# Design review: an antibody Fv against acylphosphatase

The target is acylphosphatase from Vagococcus acidifermentans, and the site is a largely helical face bordered by a strand and loops.

Target sequence: MPDFPETELIAKRLIFSGNVQGVGFRQQFSLIAKKVGVTGWVRNLPDGRVESLVQGTEEKIAFLISYMQQQKRLFIRDVAEEQRDVSSELSHFSILY

Starting Fv: VH: QVQLVQSGAEVKKPGSSVKVSCKASGGSILVQRISWVRQAPGQGLEWMGWILLFDDKTNYAQKFQGRVIITADESSNTAYMELNSLKSEDTAVYYCAKTTPIPTRLGGTRYYDIINIWGQGTMVTVSS VL: DIVLTQTPLSLPVSLGDQASISCRSSQSLLDSNGNTNLHWYLQKPGQSPKLLIYKVSNRLSGVPDRFSGSGSGTDFTLKISRVEAEDLGVYFCSQTDEGGRVTFGAGTKLELK

Backbone model:
């Protein structure tokens, strides 16, 4: 059995601004989220930003954001974060179209 | 409140090997970069290498390349450092240490490649 | 590998003195992202090292403002404006290069007298 996380699960809504659409952002974000064990979803917004709902420990969510910020093919100008309630319905990570 | 708790002191003969453990609590070793740093008695700090389990990456100081093996096990949340072919000059305190997120002025948390949290150290004595 | 040279190796002081510790690197520590990855640690007797200042001049939360770091390129300085008894110990500078490799200076012992 895998161990349960030692820290509390949280959920956040994330909004990424910058050169974040048409550059493989959602695919890479989804890949890293799955590898680190973060659940939720990611999608493009009509205004050119990327929105995500992420659920995991604060440590894993911070790692995911920082990993994306270090990707040189992307340009993330800003990341807005907003706390959300944890949901048992978020059991995997999806790209929403 | 991440803590790093290391295995106990060891006395070893020249030519043998030692494996020191470093158990993390308060977070997941999957996303923690764990460094090993040693300090010979009365001497300075010497970086040996690190592991990031997320990437399956290790990086070793050139001095220890070929003698040190750094591993980690997610299920036990524990990192290990094994040093082979021990010599008397390997007598030292061995520390594990990790980076930690450092808050920014804008209220977010960012992950920097900066060692911040240290274990208590493990004395390894190599004597004939 | 990048070599960090600290001076002095021993720094005797009286309580209340200003102290200044130098760290010189064998090459520039400015990385391709504009960051200078030079850090300062204090190791008190019998304890593990403790991070004080990261990226030249940024004090970690809980570090008193009597500690200040400065410098650029290859030359860096840690200053303590008024030394207190809890400041005694060995100070190390450290760098992380773009490949993630770490080196430390040899240390400066801050001691009474």
């Amino acid at each position: 059995m895998p161990d349960f996380p030692e820290t509390e699960l949280i959920a956040k809504r994330l909004i990424f601004s910058g050169n974040v659409q048409g550059v493989g952002f959602r695919q890479q974000f989804s890949l890293i989220a799955k590898k680190v064990g973060v659940t939720g979803w990611v999608r493009n917004l009509p205004d050119g930003r990327v929105e995500s709902l992420v659920q995991g420990t604060e440590e894993k969510i911070a790692f995911l954001i920082s990993y994306m910020q270090q990707q040189k093919r992307l340009f993330i100008r800003d990341v807005a974060e907003e706390q959300r309630d944890v949901s048992s319905e978020l059991s995997h990570f999806s790209i929403l179209y | 409140q991440v803590q790093l708790v290391q295995s106990g002191a060891e006395v070893k003969k020249p030519g043998s090997s030692v494996k020191v453990s470093c158990k993390a609590s308060g977070g997941s070793i999957l996303v923690q970069r764990i460094s090993w740093v040693r300090q010979a008695p009365g001497q300075g700090l010497e970086w040996m290498g690190w592991i990031l389990l997320f990437d399956d990456k290790t990086n070793y100081a050139q001095k220890f390349q070929g003698r040190v093996i750094i591993t980690a096990d997610e299920s036990s949340n524990t990192a290990y450092m094994e040093l082979n072919s021990l010599k008397s000059e390997d007598t030292a305190v061995y520390y594990c240490a990790k980076t930690t997120p450092i808050p920014t002025r804008l209220g977010g948390t960012r992950y920097y490649d900066i060692i911040n949290i240290w274990g208590q150290g493990t004395m390894v004595t190599v004597s004939s | 590998d990048i070599v960090l040279t600290q001076t002095p190796l021993s720094l005797p002081v009286s309580l209340g003195d200003q102290a200044s510790i130098s760290c010189r690197s064998s090459q520039s520590l400015l990385d391709s992202n504009g960051n200078t990855n030079l850090h300062w640690y204090l190791q008190k007797p019998g304890q593990s090292p403790k991070l004080l200042i990261y990226k030249v001049s940024n004090r970690l939360s809980g570090v008193p403002d009597r500690f200040s770091g400065s410098g650029s390129g290859t030359d860096f300085t840690l200053k303590i404006s008024r030394v207190e008894a809890e400041d005694l110990g060995v100070y190390f500078c450290s760098q992380t290069d773009e490949g993630g490799r770490v080196t430390f200076g040899a240390g400066t012992k801050l001691e009474l007298k």

Numbering runs sequentially along each chain. All structures and outcomes here come from computational prediction, and no binding has been measured.

At the start, heavy Val31 and Phe54 cover a hydrophobic patch around target Val36 and Phe63. Heavy Ser28 and Gln32 hydrogen-bond to target Glu59, while CDR-H3 reaches target Phe63, Ser66 and Gln69. Each round modifies the baseline, meaning the best design so far.

## The heavy loops around target Phe63

Round 1 makes heavy V31L in CDR-H1, where valine rests against target Val36, Glu59 and Phe63. Between baseline and variant, neither is predicted to be the better binder, so valine stays. In a shifted pose, leucine meets target Lys60 and Phe63 and heavy Tyr111 gains target Ala62, but heavy Ser28 loses its backbone hydrogen bond to target Glu59. The gains and losses may cancel.

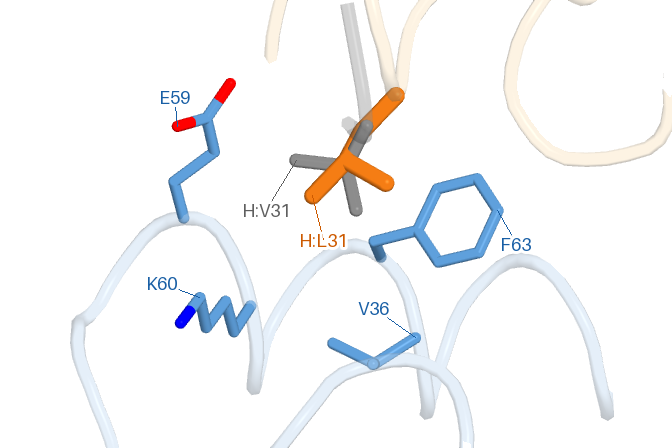
Heavy V31L, with the old side chain in gray, the new one in orange, and target Val36, Glu59, Lys60 and Phe63 in blue. Throughout, dashed lines are the polar contacts of just the one model drawn; a bond that most other predictions lack is treated as absent in the text.

Round 2 makes heavy I102V at a CDR-H3 position with no lasting target contact. With this substitution, binding is expected to persist essentially unchanged, and the baseline stands. Valine also stays off the target, which probably explains the tolerance, although heavy Arg110 stops packing against target Gln69.

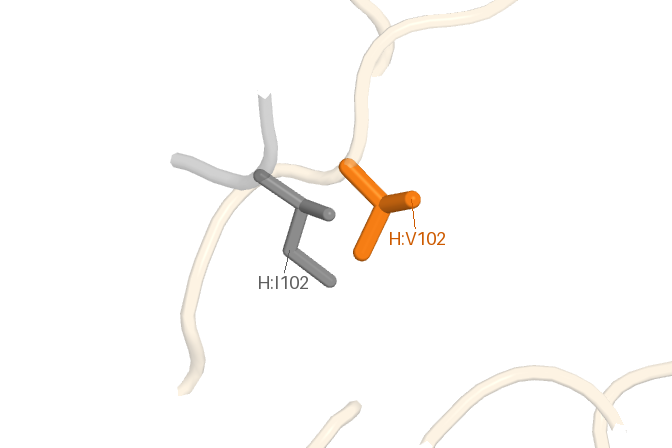
Heavy I102V, with no target residue near enough to draw.

Round 3, heavy P101I, replaces the neighboring proline, also without stable contact. Afterward the Fv is predicted to bind about as before, so proline remains. Isoleucine reaches target Ala62 and Phe63, but the pose moves: heavy Tyr111 loses target Phe63 and its backbone bond to target Ser66, and heavy Arg110 loses packing against target Gln69. The new contacts seem merely to replace old ones.

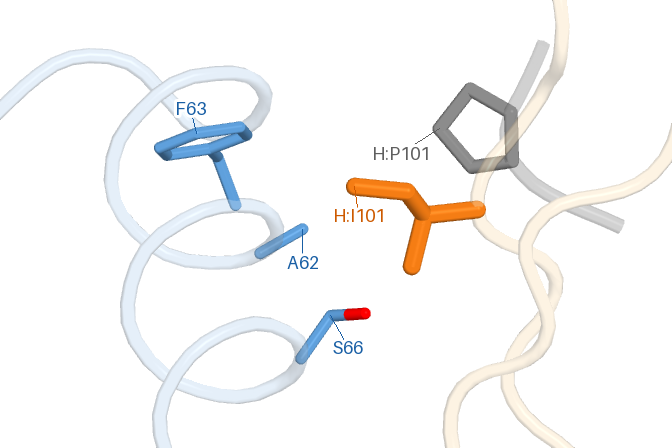
Heavy P101I beside target Ala62, Phe63 and Ser66.

## The light-chain edge

Round 4 makes light S32A in CDR-L1, where serine has no regular partner on the target. The prediction favors neither baseline nor variant, and serine is kept. Alanine finds no partner either, suggesting the hydroxyl matters little to the interface.

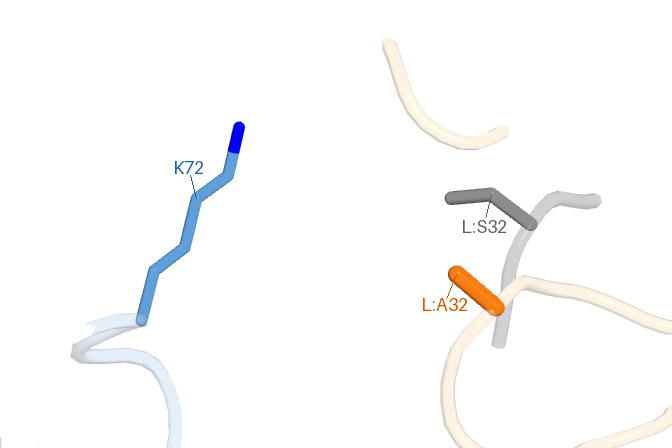
Light S32A near target Lys72.

Round 5 makes light G100F in CDR-L3, at a glycine that does not consistently touch the target. With this substitution, binding is expected to strengthen, and the variant becomes the baseline. Phenylalanine lies against target Gln70 and the pose adjusts. Heavy Tyr111 trades target Phe63 and its backbone bond to target Ser66 for packing against target Ala62 and Ile65 and a hydrogen bond to target Glu81. Heavy Arg110 loses its packing against target Gln69. The benefit may come from the ring offering glutamine a broad surface, from the rearranged CDR-H3, or from both.

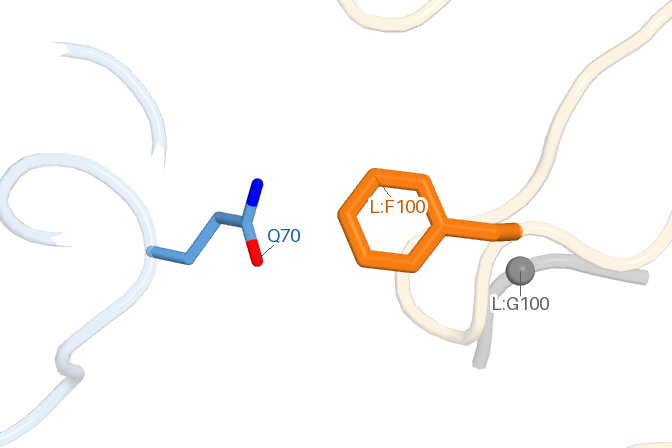
Light G100F beside target Gln70, with the old binder overlaid on the new pose.

## The heavy loops near target Glu59 and Tyr67

Round 6 makes heavy G27K in CDR-H1, where glycine grazes target Glu6 and Glu59. The resulting Fv is predicted to bind more loosely, so glycine stays. Lysine settles against target Glu59, but the pose changes and heavy Gln32 loses its hydrogen bond to that residue. A complementary charge apparently does not repay the disturbance.

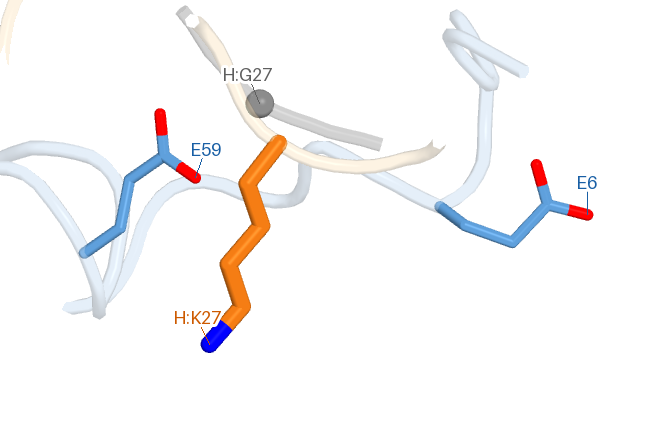
Heavy G27K with target Glu6 and Glu59.

Round 7 makes heavy D55L in CDR-H2, where aspartate only brushes target Tyr67. Of the two designs, the baseline is by far the better predicted binder and is retained. Leucine packs against target Tyr67 with nothing lost elsewhere, so the contacts leave this drop unexplained.

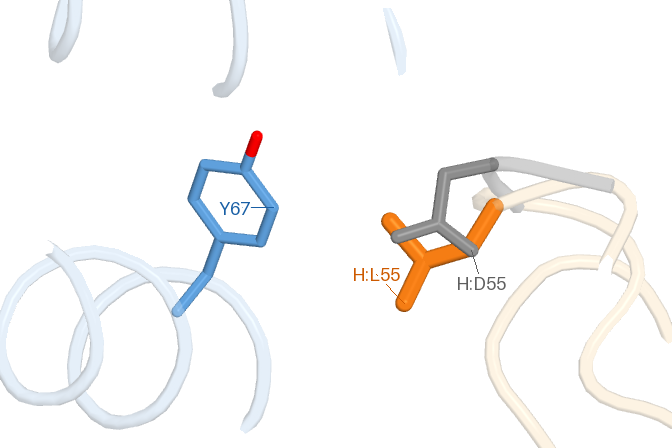
Heavy D55L beside target Tyr67.

## CDR-H3 between helix and strand

Round 8 makes heavy T109Y, replacing a threonine in marginal contact with target Gln69, Asp78 and Val79. Binding is expected to remain about the same, and the substitution is not carried forward. Tyrosine reaches target Ala62 in an altered pose, while heavy Tyr111 regains target Phe63 and gives up target Ile65 and Glu81. This looks like an even exchange.

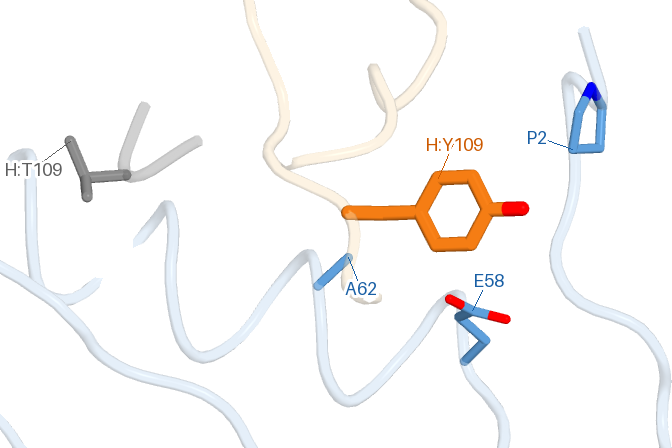
Heavy T109Y with target Pro2, Glu58 and Ala62, the old binder overlaid on the new pose.

Round 9 makes heavy Y111G. This tyrosine packs against target Ala62, Ile65, Ser66 and Glu81, hydrogen-bonds to target Lys12 and Glu81, and has a backbone bond to target Gln69. After the substitution, the Fv is predicted to bind much as before, and the baseline holds. Glycine makes no stable contact, the Fv repositions, and heavy Pro103 picks up target Asp3. The contacts hardly account for such tolerance, but they show that a well-connected residue can be dispensable in the model.

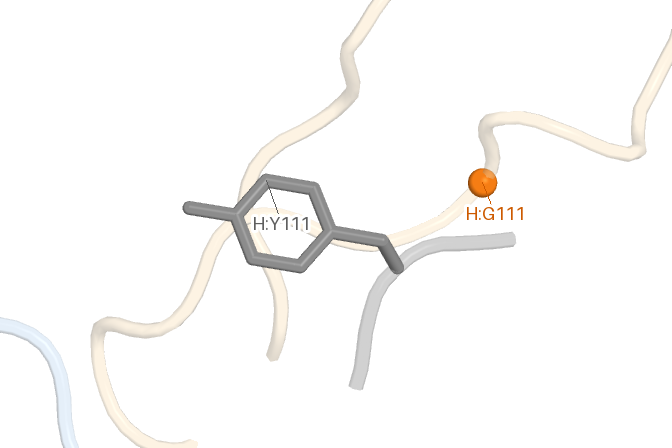
Heavy Y111G, with the old binder overlaid on the new pose and no target residue near enough to draw.

## The hydrophobic helical face

Round 10 makes heavy F54W in CDR-H2. Phenylalanine nestles among target Ile32, Lys35, Val36, Phe63 and Tyr67, with a backbone hydrogen bond to that lysine. The better predicted binder is the baseline, by a wide margin, so phenylalanine stays. Tryptophan touches the same residues but lacks the backbone bond, and heavy Gln32 loses its bond to target Glu59. The larger ring may fit only by displacing the surrounding loops.

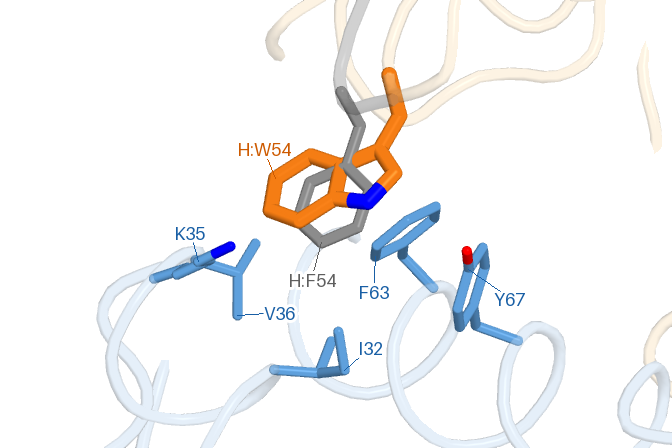
Heavy F54W among target Ile32, Lys35, Val36, Phe63 and Tyr67.

Round 11 makes heavy P101W in CDR-H3, where proline now rests on target Ala62. Modelled binding is roughly unchanged, leaving the baseline in place. Tryptophan covers target Ala62, Phe63 and Ser66, yet, as with isoleucine, extra hydrophobic surface here seems to add little.

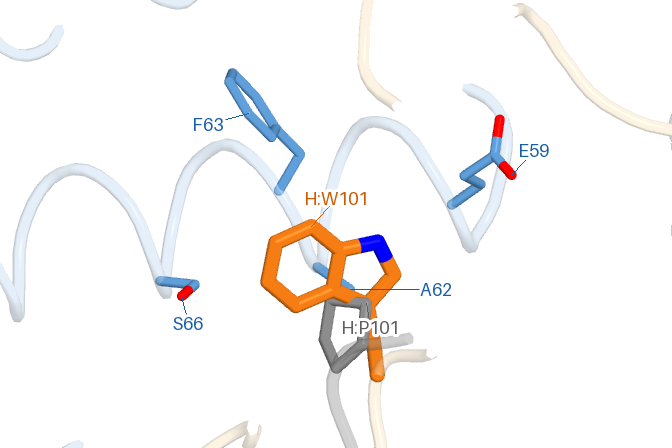
Heavy P101W with target Glu59, Ala62, Phe63 and Ser66.

Round 12, heavy F54I, replaces the ring lodged among target Ile32, Lys35, Val36, Phe63 and Tyr67. Afterward the Fv is expected to bind more loosely, and the substitution is dropped. Isoleucine misses target Ile32 and Tyr67 and the backbone bond to target Lys35. Elsewhere, heavy Asp55 gains packing on target Tyr67 and light Glu98 on target Lys72, while heavy Tyr111 loses packing on target Glu81. Together with tryptophan, this suggests a patch suited to phenylalanine's size and flat shape.

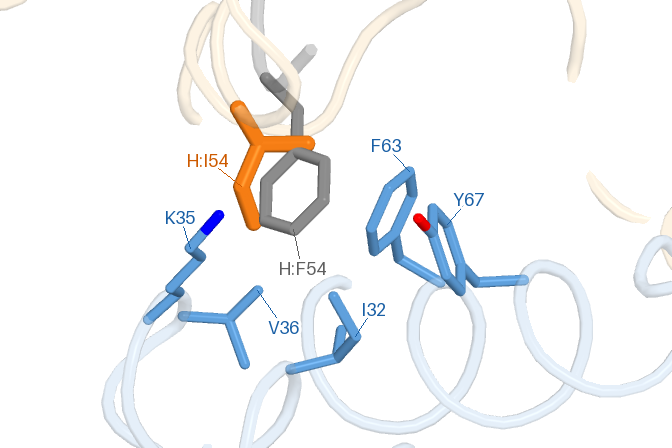
Heavy F54I among target Ile32, Lys35, Val36, Phe63 and Tyr67.

## CDR-L1 at the rim

Round 13 makes light N33Y, at an asparagine without persistent target contact. Of baseline and variant, the better predicted binder is the variant, which becomes the baseline. Tyrosine only skims target Gln69, but heavy Leu52 and Asp55 now pack against target Tyr67, and heavy Thr109 gains a backbone hydrogen bond to target Asp78. The effect is plausibly indirect, through better seating of the heavy loops.

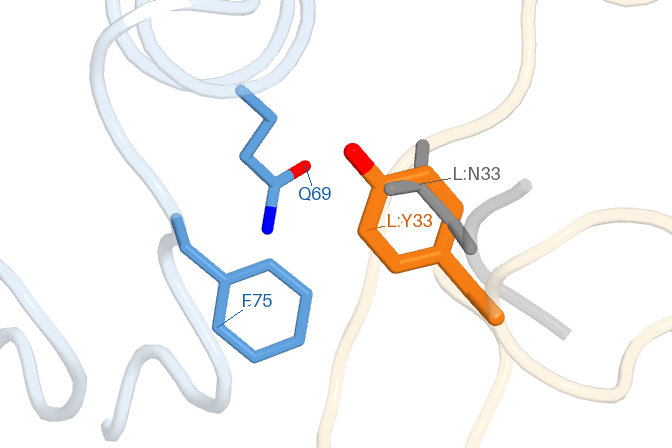
Light N33Y near target Gln69 and Phe75.

## CDR-H1 and target Glu59

Round 14 applies heavy V31L to this baseline, where valine still contacts target Val36, Glu59 and Phe63. Binding is expected to weaken, so valine is kept. Leucine again moves to target Lys60 and Phe63, and heavy Ser28 again loses its bond to target Glu59. This time heavy Phe54 also loses its bond to target Lys35. Heavy Thr109 swaps packing on target Val79 for a backbone bond, and heavy Arg110 bonds to the backbone of target Ile76. The added loss at heavy Phe54 may explain why a previously neutral substitution now carries a cost.

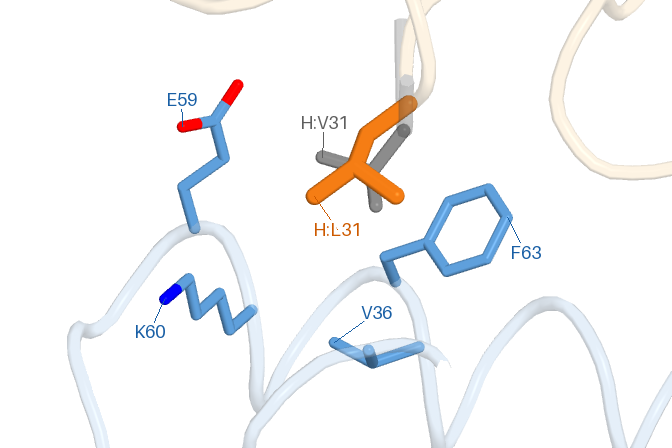
Heavy V31L with target Val36, Glu59, Lys60 and Phe63.

Round 15 makes heavy Q32N, shortening the side chain that hydrogen-bonds to target Glu59. The Fv is then predicted to bind more loosely, and glutamine stays. Asparagine scarcely reaches the glutamate, and the pose shifts. Target Glu59 gains a salt bridge with heavy Lys98 and contact with heavy Pro101, but loses heavy Ser28 and Val31. Heavy Thr100 meets target Phe4, while heavy Leu52 leaves target Tyr67. Glutamine's extra methylene probably supplies the reach that holds the original arrangement together.

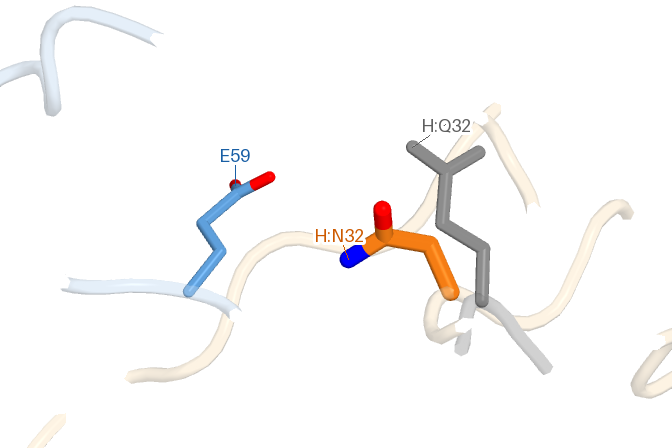
Heavy Q32N beside target Glu59.

## The whole interface

The best design carries light N33Y/G100F and is predicted to bind far better than the starting Fv, with a confidently modelled interface.

Final Fv: VH: QVQLVQSGAEVKKPGSSVKVSCKASGGSILVQRISWVRQAPGQGLEWMGWILLFDDKTNYAQKFQGRVIITADESSNTAYMELNSLKSEDTAVYYCAKTTPIPTRLGGTRYYDIINIWGQGTMVTVSS VL: DIVLTQTPLSLPVSLGDQASISCRSSQSLLDSYGNTNLHWYLQKPGQSPKLLIYKVSNRLSGVPDRFSGSGSGTDFTLKISRVEAEDLGVYFCSQTDEGFRVTFGAGTKLELK

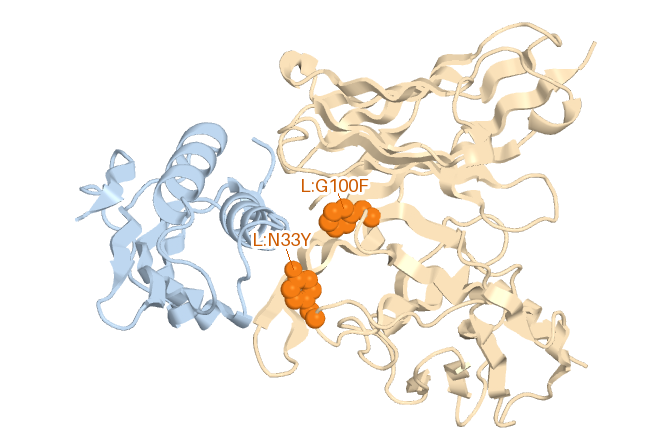
The final complex, with the target in pale blue, the binder in pale orange, and side chains that differ from the start as orange spheres.

The predictions favor phenylalanine at heavy 54, set among target Ile32, Lys35, Val36, Phe63 and Tyr67, with aspartate rather than leucine at heavy 55. Around target Glu59 they favor glycine at heavy 27, a compact valine at heavy 31 and a full-length glutamine at heavy 32, preserving the hydrogen bonds from heavy Ser28 and Gln32. On the light chain they favor aromatics: phenylalanine at 100 against target Gln70, and tyrosine at 33 near target Gln69.

CDR-H3 tolerates the substitutions tried at heavy 101, 102, 109 and 111 without predicted gain. The changes to avoid, on these predictions, are resizing heavy Phe54, putting leucine at heavy 55, and disturbing the CDR-H1 bonds to target Glu59, even in exchange for new contacts.